A binder for this site has to satisfy mixed chemistry: oily side chains that favor burial, charged groups that need partners or water, and a glycine-tipped tail that offers mostly backbone. The target is a MoaD/ThiS family protein from a Desulfurococcaceae archaeon.

Target sequence: MKIKFFGILRDFAKTESVDIELEGPVKVRELLNFLSGKLEWFSEFLKKVEEANISLIILVNDRVISDEYLLKKEDEVTLLPPAAGG

Starting minibinder: GSLEEEVIKILKEILESIGDSPPIAKAFSEFIKIVKEKGGVKVTAKTFYDFLAENIEDEEEATEILSLLVERLAKVGISIREFFKAAAKYLENQ

This is the structural model for those sequences.
């Protein structure tokens, strides 16, 4: 499964993407928990986003998906920082 | 509302949110021209972002524009590709 980072997430990750061994089927929340466990910077970033009462933007194959979508090993997941609105 | 009307509304909302910036408007126009010339070459979050970041030389602003676009498109169920095809049609008629 390929995870792509944009914006400040690229700076923290020091790369545009990583491949991870998460075969699925898994929910997006399970992916976020996996990344938080593997990457300390990601865990801290998510905490800050949640404290600001906003959500990380997540695309799967360039589409917005429901919370019930099950990620597959061939999926490409894109992580964007929240828009600075509001 | 038609697809074109929703796309135009989103385009205007994005330009208002980031201010009236000629470099950004120019970057949108150039990207749309590239999409047309390549006959529907895959338009993705990455290809649009890479183009913006290079042309406005500001990665933070390019990310903000991409995030705003994605948030608006999600609300109406429009793909990034559909958005740019409709926007290209609108800008040609201006």
């Amino acid at each position: 499964m390929k995870i792509k980072f944009f914006g400040i997430l690229r700076d923290f990750a020091k790369t545009e993407s990583v491949d991870i061994e998460l075969e699925g089927p898994v929910k997006v929340r399970e992916l976020l928990n996996f990344l938080s466990g593997k990457l300390e910077w990601f865990s801290e970033f998510l905490k800050k986003v949640e404290e600001a009462n906003i959500s990380l933007i997540i695309l799967v194959n360039d589409r917005v998906i429901s919370d019930e979508y099950l990620l597959k090993k061939e999926d490409e997941v894109t992580l964007l920082p929240p828009a600075a609105g509001g | 509302g038609s697809l074109e009307e929703e796309v135009i509304k989103i385009l205007k909302e994005i330009l208002e949110s980031i201010g009236d910036s000629p470099p950004i408007a120019k970057a949108f126009s150039e990207f749309i021209k590239i999409v047309k010339e390549k006959g529907g070459v895959k338009v993705t979050a990455k290809t649009f972002y890479d183009f913006l970041a290079e042309n406005i030389e500001d990665e933070e602003e390019a990310t903000e524009i991409l995030s705003l676009l994605v948030e608006r498109l999600a609300k109406v169920g429009i793909s990034i590709r559909e958005f740019f095809k409709a926007a290209a049609k609108y800008l040609e008629n201006q």

All structures and outcomes here come from computation, not from experiment. Every substitution is made in the binder, on the running best, which at first is a design with no reliably modelled placement on the target.

## Round 1: helices 3 and 4

Q: What does Ala45Gln + Leu66Arg do, when neither old residue has known contacts?

A: Computed binding goes down, and the pair is dropped. The binder's placement stays uncertain, so contacts offer no explanation.

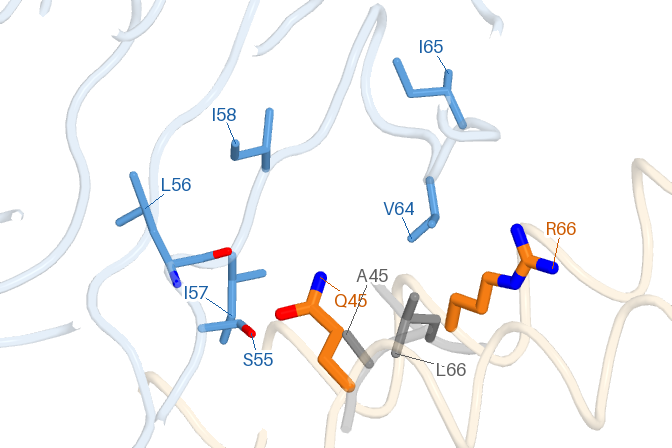
Ala45Gln + Leu66Arg near target Ile57, Ile58 and Val64, with the old binder laid onto the new pose (old side chains gray, new ones orange, target residues blue). These views use one predicted model apiece and draw its polar contacts as dashes; the discussion ignores those that don't recur across predictions.

## Round 2: three charges

Q: Lys46Met + Glu64Trp + Glu71Val makes three charged residues, all without known partners, hydrophobic. What follows?

A: The set is predicted to be harmful and is discarded. No dependable pose emerges to show why.

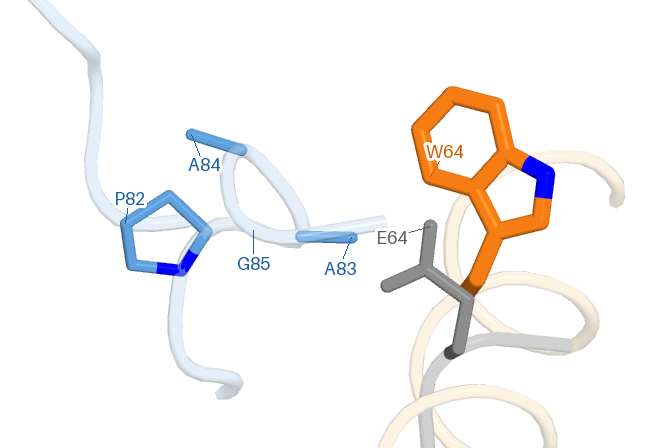
Glu64Trp beside target Pro82, Ala83, Ala84 and Gly85.

## Round 3: longer side chains on helix 4

Q: With contacts still undefined, how does Lys46Gln + Leu66Phe + Ala74Arg fare?

A: It lowers computed binding and is set aside. The docking remains too uncertain to blame any one substitution.

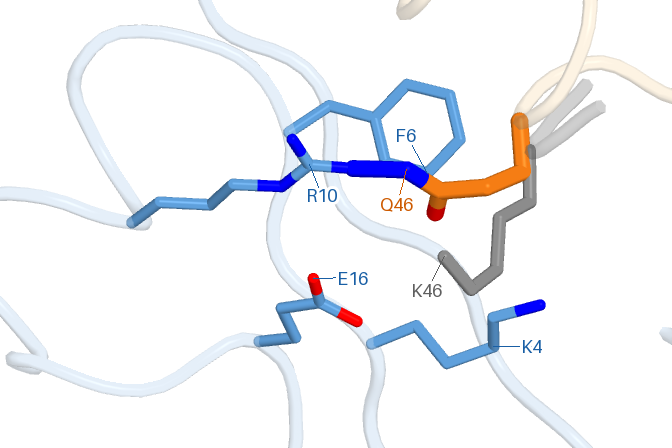
Lys46Gln near target Lys4, Phe6, Arg10 and Glu16.

## Round 4: a loop and helix 4

Q: What about Thr44Arg + Glu71Leu + Ala74Trp, again at positions with no established partners?

A: These too are predicted to be harmful, with no trustworthy pose to interpret. The starting design remains the running best.

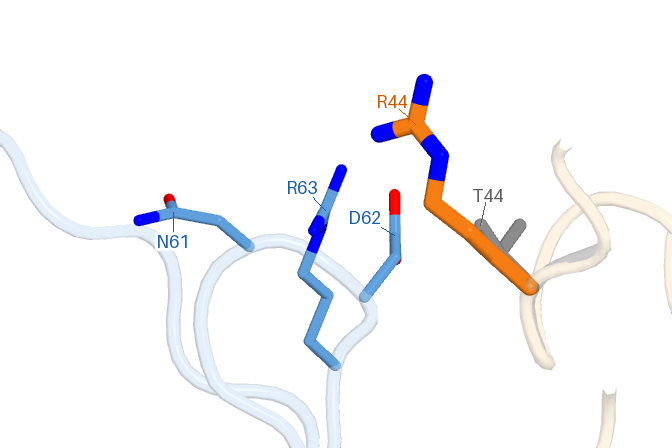
Thr44Arg near target Asn61, Asp62 and Arg63, with the old binder laid onto the new pose.

## Round 5: one carbon less

Q: Ile80Val shortens a helix 5 side chain whose contacts are unknown. Does it matter?

A: Computed binding hardly moves, and the placement is still unresolved. Ile80 stays.

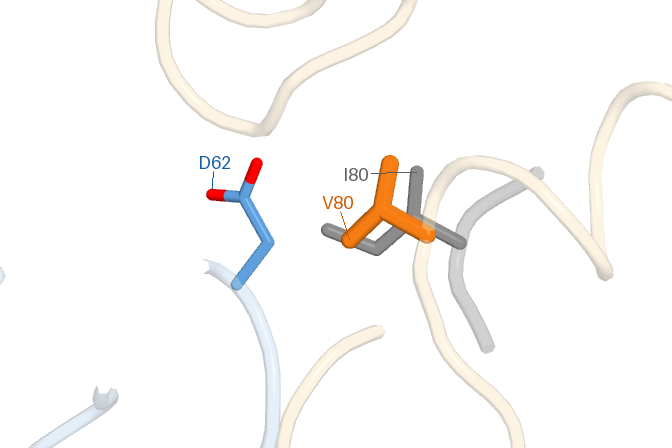
Ile80Val beside target Asp62.

## Round 6: two alanines

Q: Ala45Leu + Ala74Val enlarges two residues with no assigned contacts. What happens?

A: The pair is predicted to be harmless, but brings no gain and is not kept. A credible pose does appear, with Leu45 against target Phe6, Leu59, Asp62 and Thr78, and Val74 against target Val64. Extra contacts alone evidently do not ensure a better design.

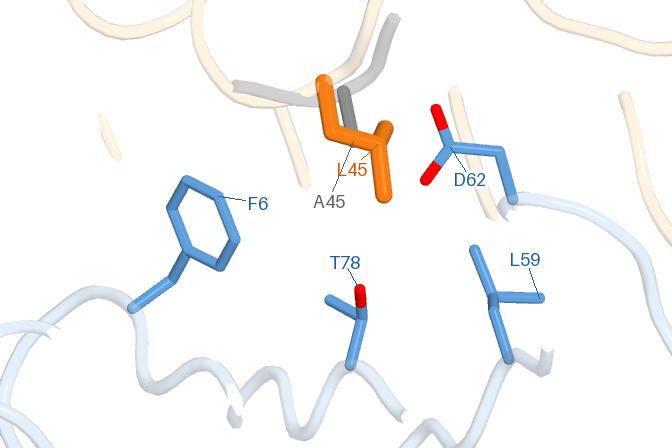
Ala45Leu among target Phe6, Leu59, Asp62 and Thr78.

## Round 7: a ring on helix 3

Q: Tyr49 has no known partner. What does Tyr49His do?

A: Computed binding goes up, giving a new running best. The binder now has a well-defined pose, with His49 resting on target Phe6. The smaller ring probably fits there more easily than tyrosine.

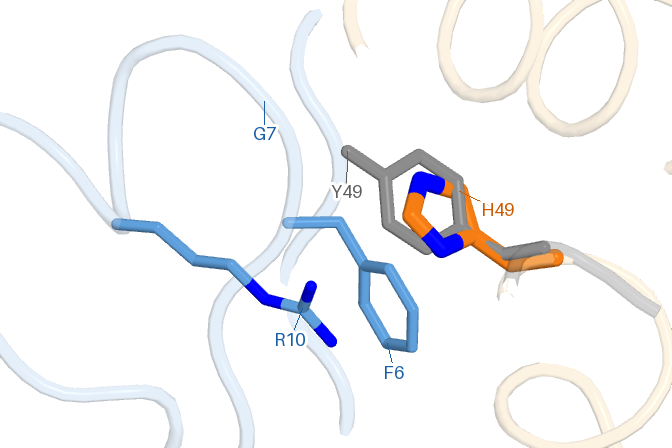
Tyr49His beside target Phe6, Gly7 and Arg10.

## Round 8: along helix 4

Q: Glu64 lies against target Ala83 and Ala84 and hydrogen-bonds to the backbone of Ala84 and Gly85. Binder Val70 touches target Ile57, Leu59 and Leu80, and binder Ala74 touches target Val64. How does Glu64Asn + Val70Ala + Ala74Gly fare?

A: It is predicted to be helpful and is carried forward. Asn64 keeps the packing and hydrogen bond with target Ala84, while Ala70 and Gly74 only graze the hydrophobic patch. Smaller residues may let the helix settle more comfortably, though their separate effects are unknown.

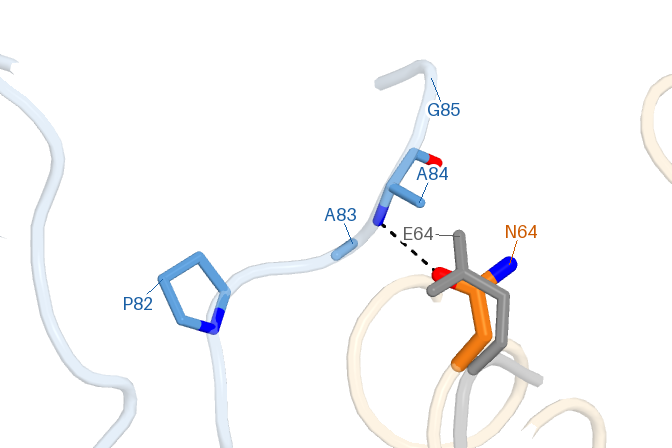
Glu64Asn beside target Pro82, Ala83, Ala84 and Gly85.

## Round 9: conservative and acidic swaps

Q: Thr44 brushes target Asp62, while binder Ser21 and Glu30 have no lasting contacts. What comes of Ser21Asp + Glu30Asp + Thr44Ser?

A: Computed binding is essentially unchanged, so the set is left behind. Ser44 makes the same light contact, and neither aspartate finds a partner.

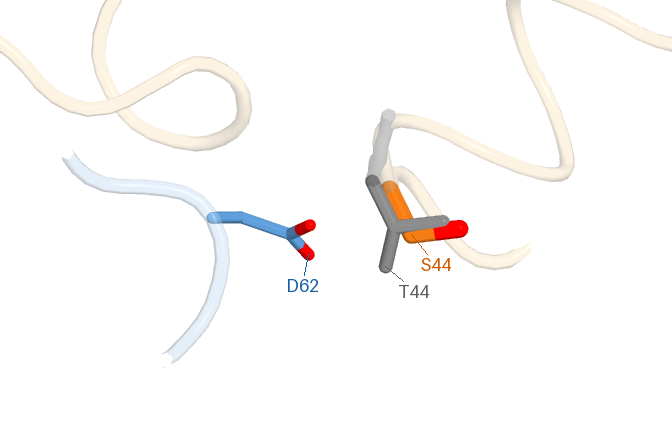
Thr44Ser beside target Asp62.

## Round 10: helix 5

Q: Ile80 forms a backbone-to-backbone hydrogen bond with target Asp62, and binder Lys89 has no steady contact. What does Ile80Val + Lys89Ala do?

A: Computed binding rises, and both are kept. Val80 retains the bond and now packs against target Asp62. Ala89 stays clear of the target, and binder Lys46 loses its salt bridge to target Glu16. Ile80Val alone made no difference in round 5, so the gain may depend on the now settled pose or on Lys89Ala.

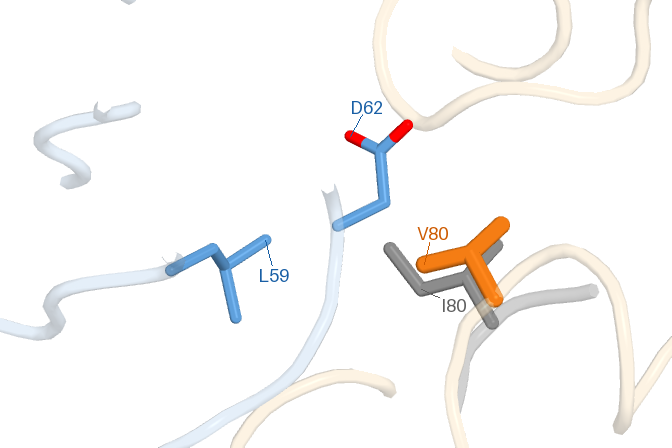
Ile80Val beside target Leu59 and Asp62.

## Round 11: a loop and the binder's end

Q: Ile78 grazes target Arg63, and binder Glu92 has no regular partner. How does Ile78Leu + Glu92Val turn out?

A: The pair is predicted to be harmless, with no benefit, and is not adopted. Leu78 grazes the same arginine, and Val92 gains no contact.

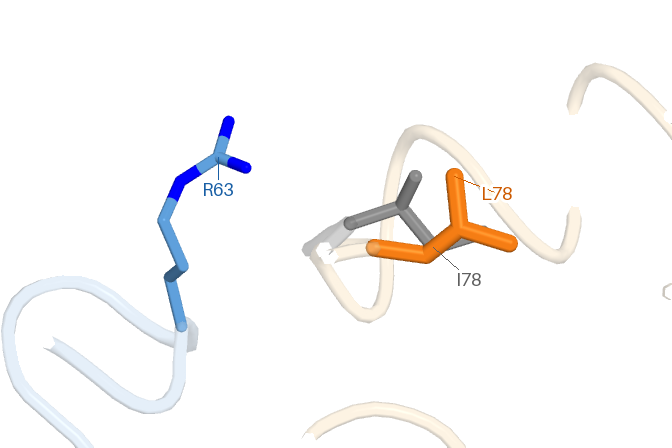
Ile78Leu beside target Arg63.

## Round 12: near charged target residues

Q: Thr44 lightly touches target Asp62, and binder Glu59 forms a salt bridge with target Arg10. What follows from Thr44Lys + Glu59Trp?

A: Computed binding goes down sharply, and the pair is rejected. The pose is no longer reliable. Tryptophan cannot replace the salt bridge, a plausible cause, but Lys44 may contribute too.

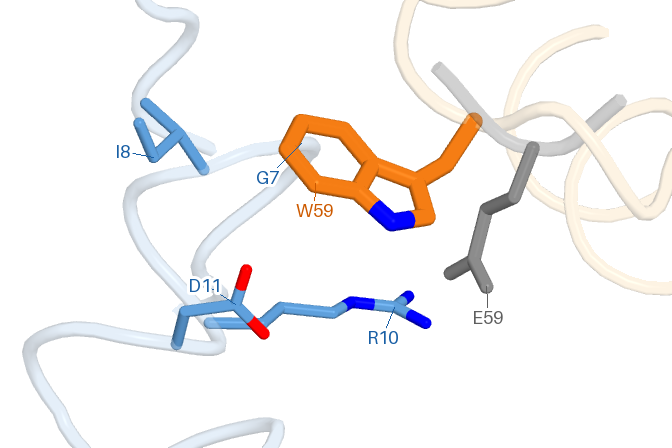
Glu59Trp near target Gly7, Ile8, Arg10 and Asp11.

## Round 13: helices 1 and 5

Q: Leu15Gln + Ser17Ala + Arg81Glu alters three residues that make no steady contact with the target. Does anything change?

A: The set is predicted to be helpful and joins the running best. Only Ala17 reaches the target, brushing Gly85 and Gly86, which explains little. An effect on the binder's fold or charge is possible.

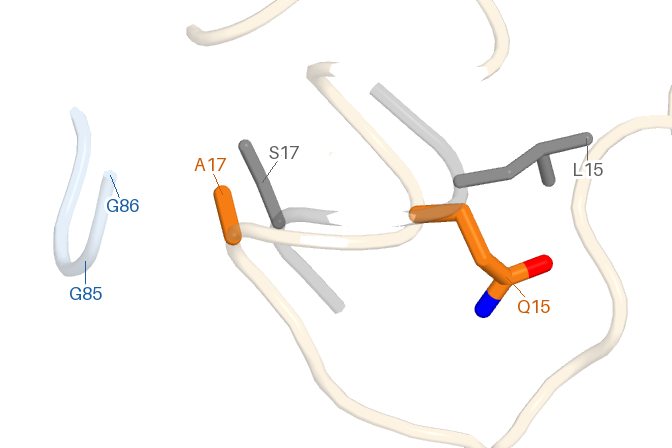
Leu15Gln + Ser17Ala with target Gly85 and Gly86.

## Round 14: two serines

Q: Ser67 hydrogen-bonds to the backbone of target Pro81 and packs against target Ala83. Binder Ser79 rests on target Arg63. What does Ser67Leu + Ser79Glu do?

A: It is predicted to be very harmful and is dropped. The binder loses its defined placement. Leucine adds bulk and has no hydroxyl for that bond, while glutamate may fit poorly despite the nearby positive charge.

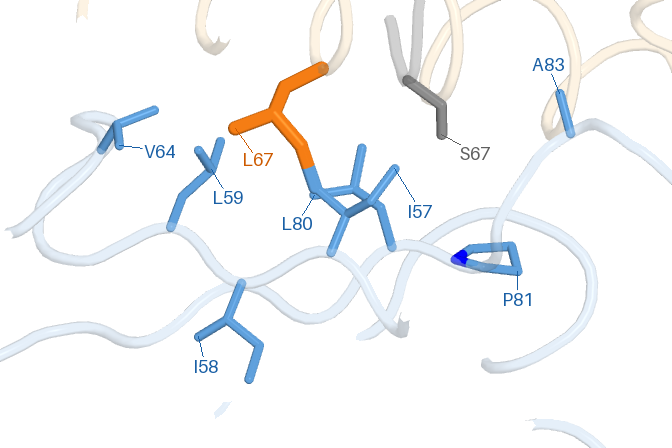
Ser67Leu among target Ile57, Leu59, Leu80, Pro81 and Ala83.

## Round 15: the serines and the ring

Q: His49 lies on target Phe6, and the two serines keep their contacts with target Pro81, Ala83 and Arg63. How does His49Trp + Ser67Val + Ser79Glu fare?

A: Computed binding falls steeply, the pose dissolves, and nothing is kept. Valine also lacks the hydroxyl, and tryptophan may crowd target Phe6. Both this round and the last include Ser79Glu, so neither isolates position 67.

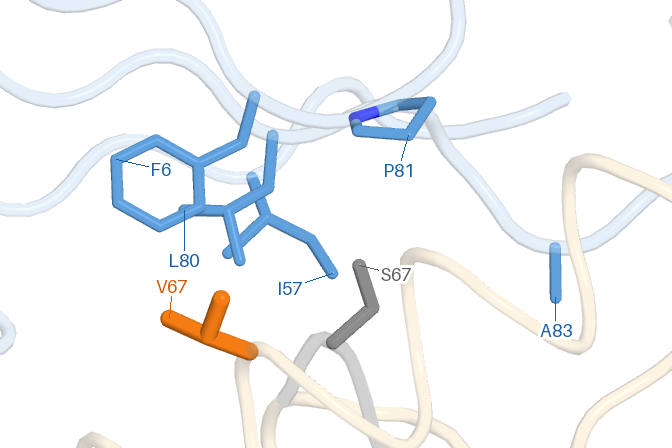
Ser67Val near target Phe6, Ile57, Leu80, Pro81 and Ala83.

## Round 16: the loop before helix 5

Q: Ile78 makes only glancing contact with target Arg63. What is the effect of Ile78Thr?

A: The substitution is predicted to be harmful, so isoleucine stays. Thr78 makes the same glancing contact. Since leucine was tolerated, a larger hydrophobic residue may support the binder's own loop here.

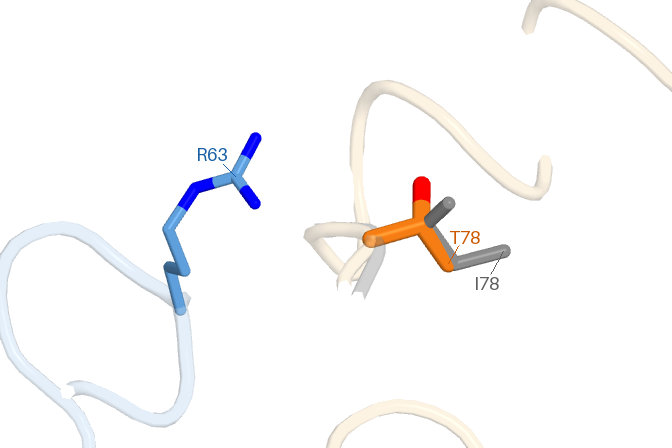
Ile78Thr beside target Arg63.

## Round 17: helices 2 and 4

Q: Glu71 packs against target Ile57, and binder Phe31 has no persistent target contact. What does Phe31Tyr + Glu71Gln do?

A: Computed binding goes up, and both are retained. Gln71 still lies on target Ile57, and Tyr31 remains off the interface. A neutral amide probably suits that oily neighbor better than a charge, although Tyr31 could share the credit.

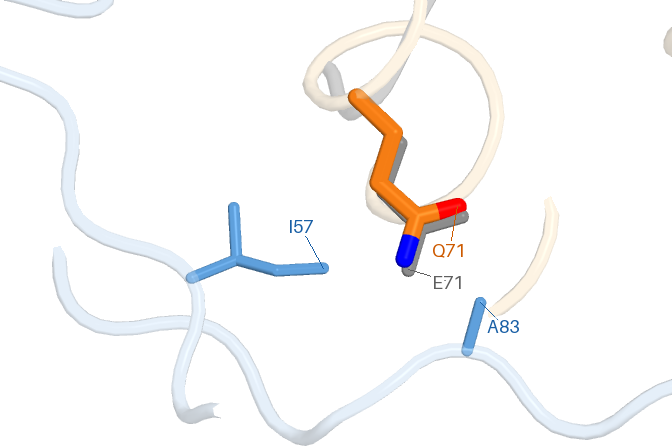
Glu71Gln beside target Ile57 and Ala83.

## Round 18: helices 1 and 3

Q: Neither Ile10 nor Ala53 of the binder steadily touches the target. What happens with Ile10Val + Ala53Val?

A: The pair reduces computed binding and is discarded. Neither valine gains a contact, so the cause may lie in the binder's internal packing.

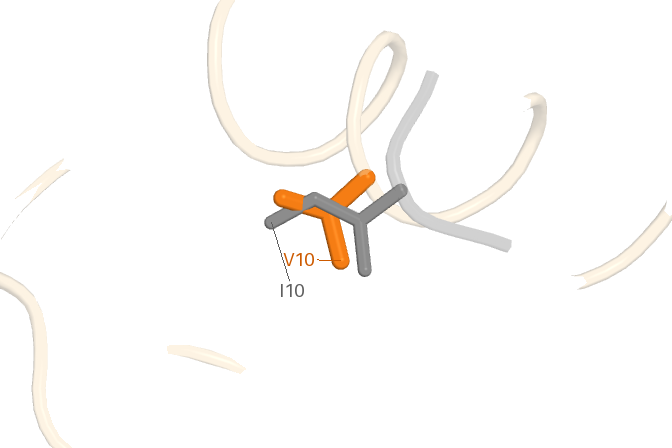
Ile10Val, with no target residue close enough to be drawn.

## Round 19: two loop positions

Q: Ser2Arg + Ser21Asp puts charges at two positions without target partners. What results?

A: The change is predicted to be harmless but no improvement, and it is not kept. Neither new residue engages the target.

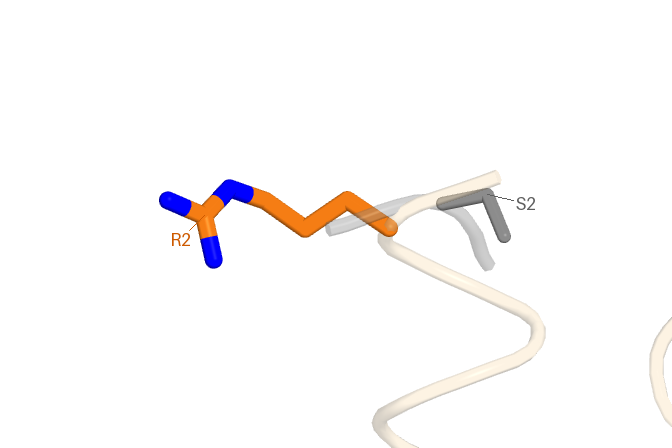
Ser2Arg, with no target residue near enough to be drawn.

## What this target wants

The overall best is the design from round 17, which carries the substitutions of rounds 7, 8, 10, 13 and 17. Its computed binding is far above the starting design's, and its interface is modelled with confidence.

Final sequence: GSLEEEVIKILKEIQEAIGDSPPIAKAFSEYIKIVKEKGGVKVTAKTFHDFLAENIEDEEEATNILSLLAQRLGKVGISVEEFFKAAAAYLENQ

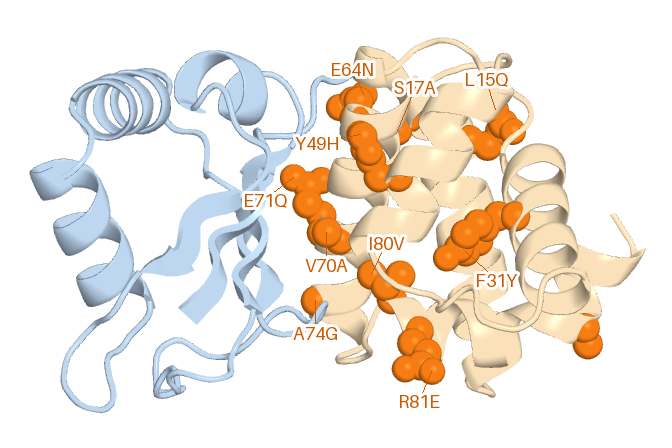
The whole final complex, with the target pale blue, the binder pale orange and side chains that differ from the start as orange spheres.

The predictions favor a modest ring, His49, on target Phe6, which binder Lys46, Thr63 and Leu66 also cover. Along the target's hydrophobic strands, they favor small Ala70 against Leu59, Gly74 further along the same binder helix, and neutral Gln71 against Ile57. The target's tail is served by compact hydrogen-bonding side chains: binder Ser67 bonds to the backbone of Pro81, and binder Asn64 to that of Ala84.

Salt bridges complete the modelled interface: binder Glu59 with target Arg10, binder Glu82 with target Arg63, and binder Lys46 with target Glu16, present again in the final model. The backbones of binder Ala45 and Val80 bond to target Asp62, and that of binder Gly77 to target Arg63.

The predictions argue against threonine at binder position 78, and against combinations that remove Glu59, replace Ser67 and Ser79, or put a large ring at position 49. Most of these preferences come from grouped substitutions, so their individual weights remain uncertain.